Fitting a minibinder to a phosphohistidine phosphatase

The surface this binder covers, on a phosphohistidine phosphatase from Alphaproteobacteria, is built mostly from loops. One side is rich in arginine and lysine, while the other offers tyrosine, leucine, alanine and proline beside a few acidic residues. The 77-residue minibinder lays its first helix across the mixed patch and reaches the basic one with the end of its third helix and the following loop.

Target sequence: MLTDLILFRHGKAVRPHEARDDFSRGLTPRGRLQAAAQASRLKEAGCDLQLALVSTALRAAETWDACRPVFPDAQVHLSRPLYLAAPSIYLNAAKTAKASRVMIIAHDPGLHELARSLMKGDTGQDRGQTSLREHLPTSGVAWFCADPEASSGFKLKQFWAPEPVSA

Starting binder: MSLTKAELYREMIQLGSLLTYKELKEYGDLLKDKELKRVFEKYLDEIDDDDGYEKFTIKDIKIVIEILKQAYKEIKQ

This is the structural model for those sequences.
Amino acid sequence: MLTDLILFRHGKAVRPHEARDDFSRGLTPRGRLQAAAQASRLKEAGCDLQLALVSTALRAAETWDACRPVFPDAQVHLSRPLYLAAPSIYLNAAKTAKASRVMIIAHDPGLHELARSLMKGDTGQDRGQTSLREHLPTSGVAWFCADPEASSGFKLKQFWAPEPVSA
Amino acid sequence: MSLTKAELYREMIQLGSLLTYKELKEYGDLLKDKELKRVFEKYLDEIDDDDGYEKFTIKDIKIVIEILKQAYKEIKQ
């Protein structure tokens, strides 16, 4: 059953006028570097990813391309229904994927709303809950672990915002 | 039943994704109502899923949704 759920907001994308339409907006160079760095942080912290569920929007697919070298054994599923999806769509996709350690690469506001929902009632030591409740940036990564004692069934293990990039 | 800001924002972005930026710009240039044109131009200038959600009010999102529905109807149907 699902034991680890990683919520990964796609990396920084080009501005709207630099692309034909929203779906075709790809990552900036900064976005690629930040996504790769966040994948490395996950791996260093012991994430052994089995499956990535990825929106078909170009910026999400390119985020996975940046992460893929870190997780060479992970399977990937590109899914149009994950494009700008509601939080229940993201959670249901992960729960029905028949993998225990699943990453979702997708979009706000749905991804951030899911993160807030999973943290509902989470008390104790702050593992990033305060910051994550406020904001989920592009290339932000929220790692949840299954917890049958939690009202949502999950607790936040780690949240990492990407490192700032100077001009 | 009222939709949340997040639900409205998602609808706005999804409707906009049905048209190219060129089509959206050209439609906006044809708008006659000053307030509608101002709000739509803000949407075109400020839509960015990095921090766009926080920049819009529910009122503006609803306005943009109605413009996008009409734009889609006139351009694609």

All structures and outcomes here are computed, with nothing measured in a lab. Each design is compared with its parent, the best design up to that point.

With D48M, the binder is predicted to grip the target far better. The aspartate at the end of helix 3 forms a salt bridge with target K12, whereas the methionine rests against target P16. A flexible, nonpolar side chain suits a proline ring, though that exchange alone does not establish why the gain is so large. This design becomes the parent.

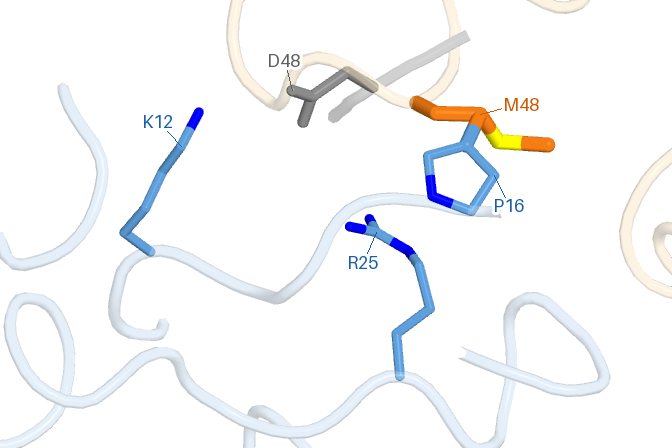
D48M near target K12, P16 and R25, with the old side chain in gray, the new one in orange and target residues in blue. Dashes in these pictures mark polar contacts in a single prediction; the discussion ignores those that don't recur across predictions.

Consider I13Q, L30N and D45E together. Relative to the parent, predicted affinity is raised. In helix 1, Q13 keeps isoleucine's contact with target L84, and its amide adds a hydrogen bond to the backbone of target D108. In helix 3, E45 gains a backbone hydrogen bond to target R15, while position 30 in helix 2 has no lasting contact before or after. Either new bond may help, but the credit cannot be divided. All three mutations carry forward.

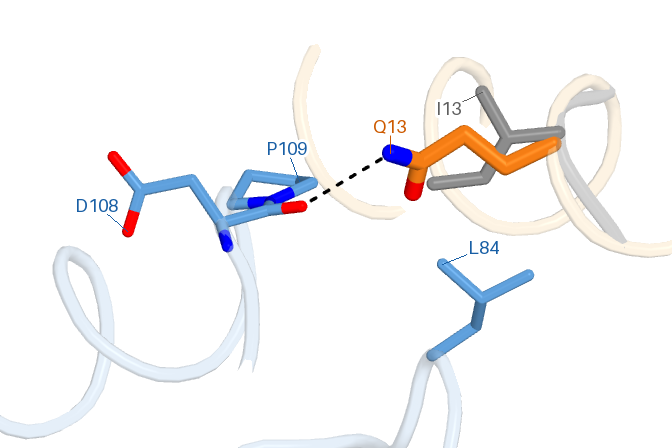
I13Q beside target L84, D108 and P109.

Following E45D, M48Q and K62E, the modelled complex shows essentially unchanged binding. D45 keeps the backbone bond to target R15, Q48 lies against target P16 and R25, and position 62 in helix 4 stays out of contact. Glutamine seems an adequate stand-in for methionine, but the parent stays.

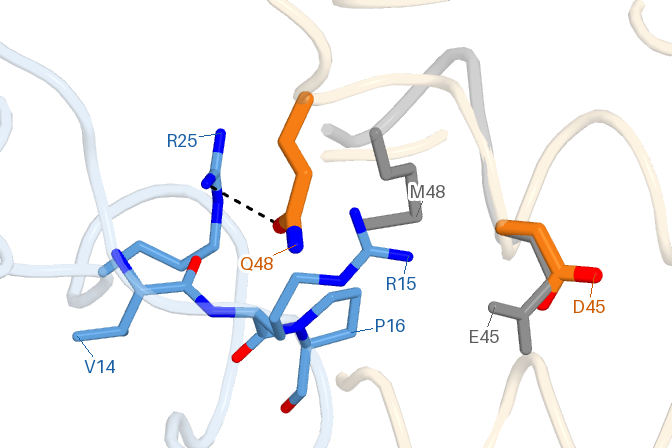
M48Q and E45D near target V14, R15, P16 and R25, with the old binder laid onto the new pose.

Where E7Q is made, predicted affinity is preserved. Although this position is in helix 1, neither side chain engages the target, which probably explains why removing the charge matters little. The mutation is not kept.

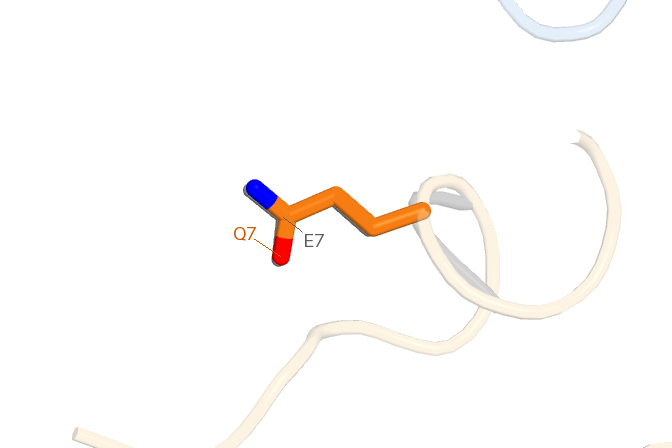
E7Q, with no target residue close enough to draw.

A6R, Y9F and D50Q versus the parent: far weaker, by prediction. In helix 1, R6 retains alanine's contacts with target P109 and E113 and adds a hydrogen bond to target H112, but brings a positive charge close to target R116. F9 touches target P109 as the tyrosine does. In the loop after helix 3, Q50 keeps hydrogen bonds to target R9 and A13 but loses the salt bridge to target R25. Repulsion and the missing charge pair are both plausible causes, and the set is dropped.

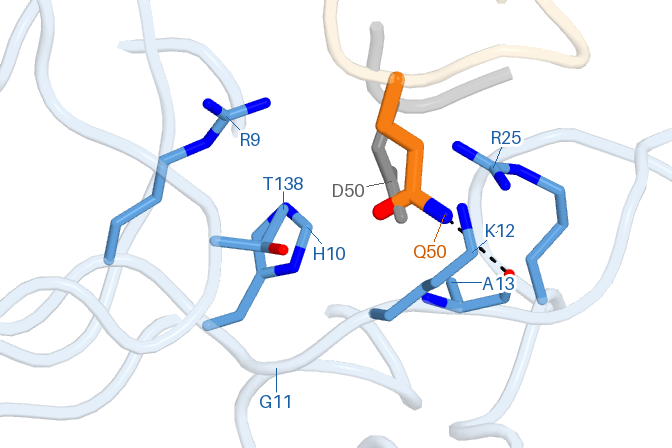
D50Q among target R9, K12, A13, R25 and T138.

With M48Y, the binder is expected to hold the target about as well as the parent does. The tyrosine lies against target P16 and R25, where methionine touches the first and bonds through its backbone to the second. There appears to be room for a ring but no reward, so M48 remains.

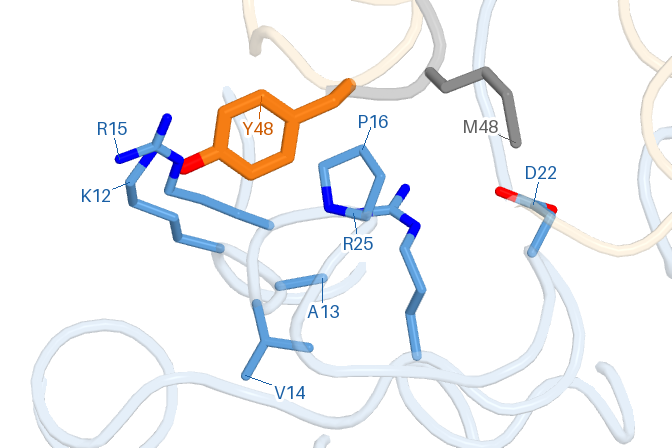
M48Y with target K12, R15, P16, D22 and R25.

Consider M48D, which restores the starting residue. Computed affinity is neither raised nor lowered. The aspartate gives up target P16 and forms a salt bridge with target R25, close to the like charge of target D22. Given the large gain from D48M, this is surprising. Perhaps the intervening mutations make aspartate easier to accommodate, but the contacts do not settle it. The parent is retained.

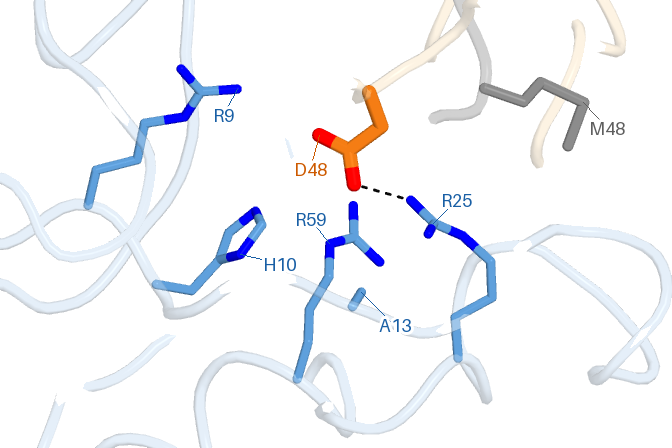
M48D with target R9, H10, A13, R25 and R59, the old binder laid onto the new pose.

Following S2K, predicted binding is about the same. This loop position near the binder's N-terminus has no stable partner on the target as either serine or lysine, and the mutation is left behind.

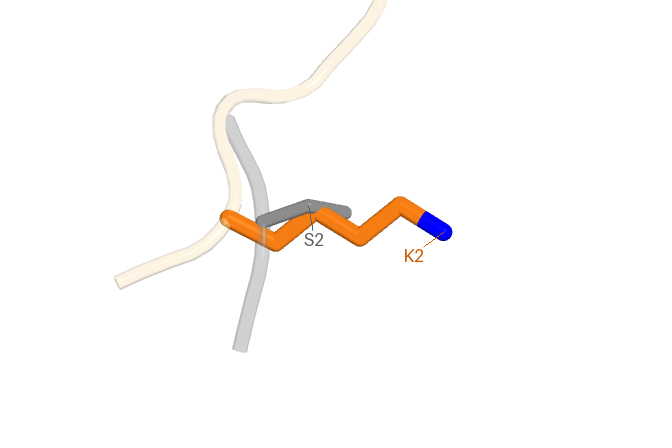
S2K, with no target residue near enough to show.

Where I47M, Y53F and F56A are made, predicted affinity climbs. Only loop position 53 touches the target, and its ring meets target P109 with or without the hydroxyl. Position 47 in helix 3 and loop position 56 make no persistent contact in either form. Nearby, however, binder D49 gains a contact with target P16 and a salt bridge with target R25, while binder D51 loses one with target K12. The mutations may act indirectly, by letting the acidic loop settle differently. All three enter the new parent.

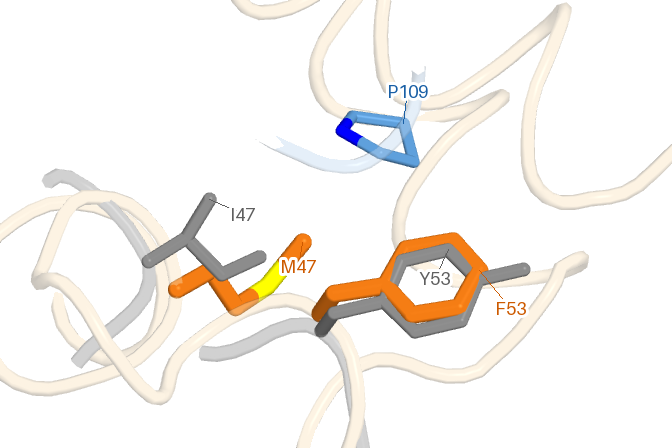
Y53F and I47M, shown with target P109.

With T20W, the modelled grip is about the same. In the loop between helices 1 and 2, threonine touches target R20, and tryptophan also reaches target D21. Extra bulk against these charged residues seems to buy little, so T20 stays.

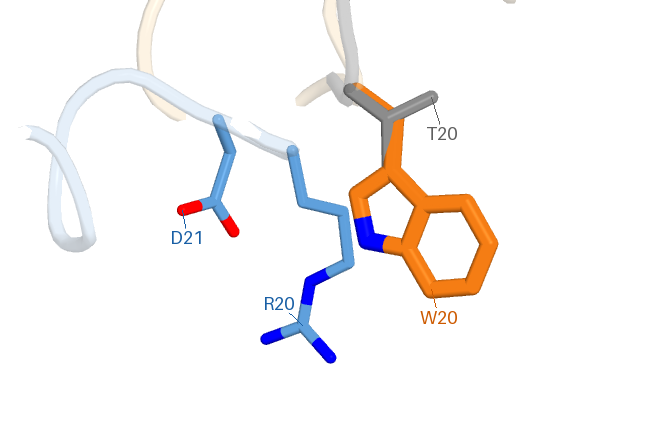
T20W beside target R20 and D21.

Consider L36A. Expected affinity is level with the parent's. This helix 3 position makes no regular contact with the target with either side chain, and the mutation is not adopted.

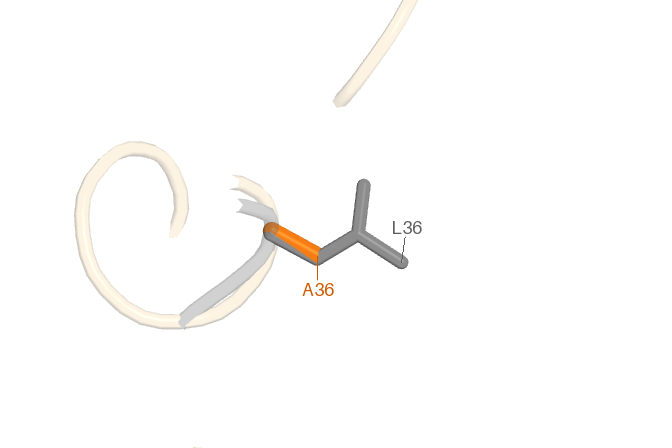
L36A, with no target residue within drawing range.

Following E45D alone, the complex shows unchanged binding in the prediction. Both acids bond to target R15 through the binder's backbone, which may be why their length makes no evident difference. The parent keeps E45.

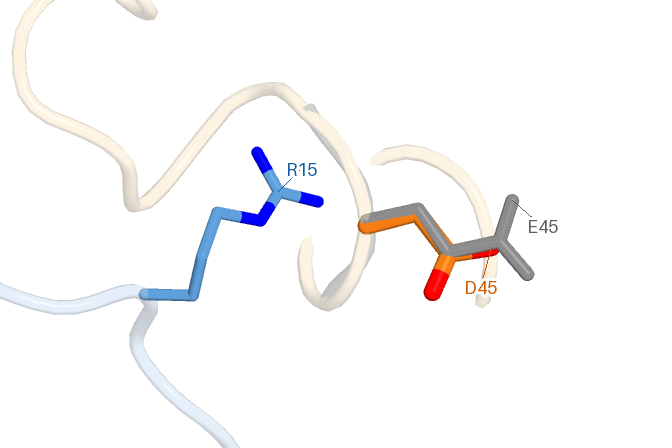
E45D next to target R15.

Where A6S, D49G and E54D are made, computed affinity is preserved. S6 still fits against target P109 and E113. In the acidic loop, G49 gives up salt bridges to target K12, R15 and R25, and the shorter D54 only grazes target H135, to which glutamate makes a hydrogen bond. Binder D51 regains its bridge to target K12 as binder D50 loses its own. The contacts do not explain why so many losses cost so little. The parent stands.

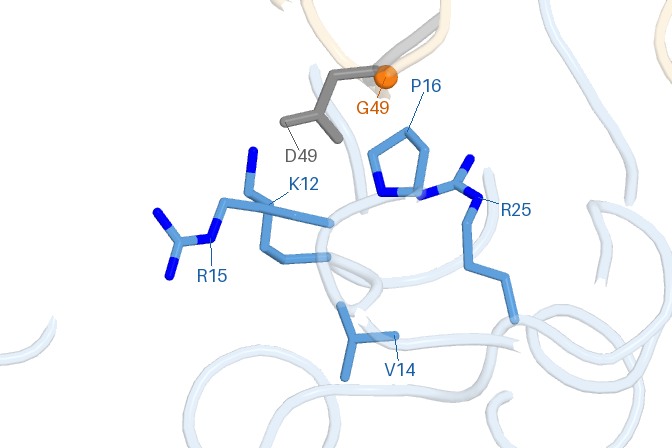
D49G with target K12, V14, R15, P16 and R25.

F53Q versus the parent: equivalent, as modelled. The glutamine only brushes target P109, where the ring sits against it. Binder R10 now contacts that proline and may compensate. F53 is kept.

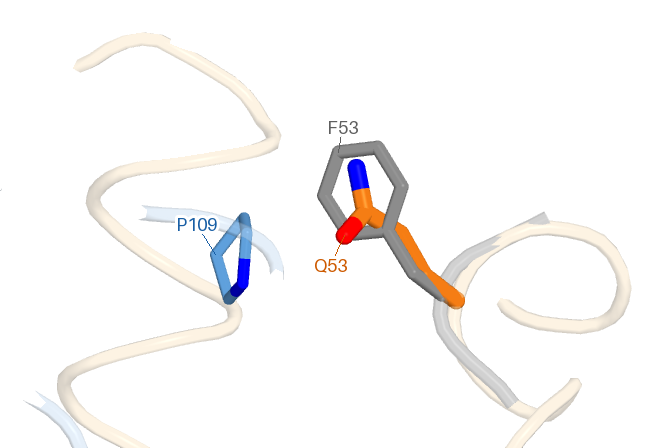
F53Q near target P109.

With Q13N, Y21F and E45P, the binder is predicted to grip the target worse. Asparagine, one carbon shorter than glutamine, loses the bond to target D108 and scarcely reaches target L84. In helix 2, F21 keeps the backbone bond to target R20 and the contact with target P16, but leaves target H17 for neighbours including target A19, D21 and D22. P45 keeps the backbone bond to target R15, though proline can strain a helix. Lost reach at position 13 is one plausible cause among several, and none of the three is kept.

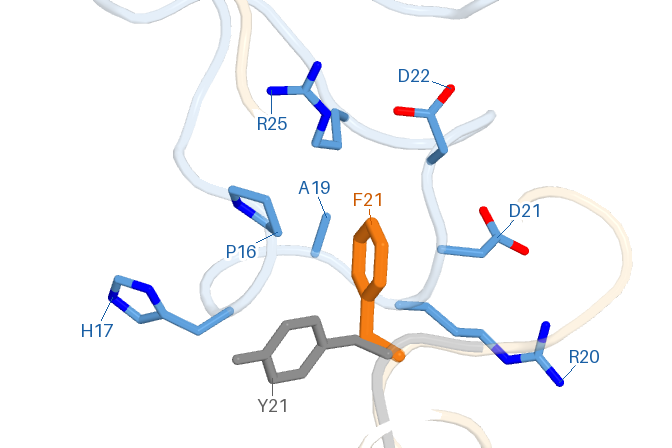
Y21F among target P16, H17, A19, R20, D21, D22 and R25.

The best design overall carries I13Q, L30N, D45E, I47M, D48M, Y53F and F56A. It is predicted to bind far better than the start, with a confidently modelled interface.

Final binder: MSLTKAELYREMQQLGSLLTYKELKEYGDNLKDKELKRVFEKYLEEMMDDDGFEKATIKDIKIVIEILKQAYKEIKQ

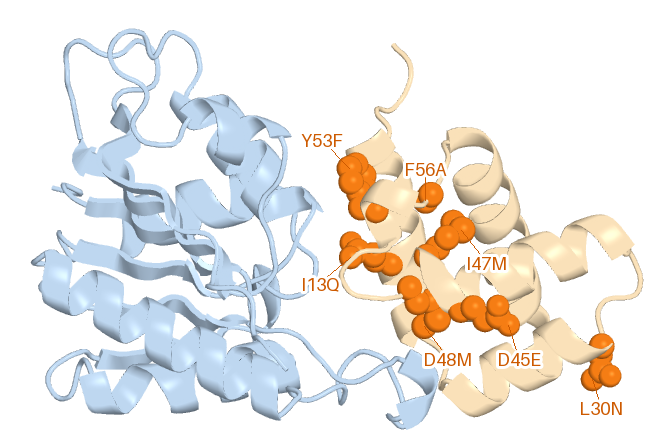
The final complex, with the target in pale blue, the binder in pale orange and side chains that differ from the start as orange spheres.

On the target's mixed patch, the predictions favor a close-fitting first helix. Binder A6 and Y9 cover target P109, binder R10 pairs with target E113, and binder Q13 and Q14 bond to the target's backbone. The favored designs have a small residue at position 6 and an amide long enough to reach at position 13, though neither position is varied alone.

On the basic patch, they favor backbone hydrogen bonds from binder positions 21 and 45, together with an acidic loop in which D50 appears harder to spare than D49. Methionine is a sound choice at position 48, although glutamine, tyrosine and aspartate match it in a later parent. M47, F53 and A56 help as a group, without the ring at 53 being essential. The combinations to avoid are those that put an arginine beside target R116 while neutralizing binder D50, or that shorten binder Q13 alongside Y21F and a proline in helix 3.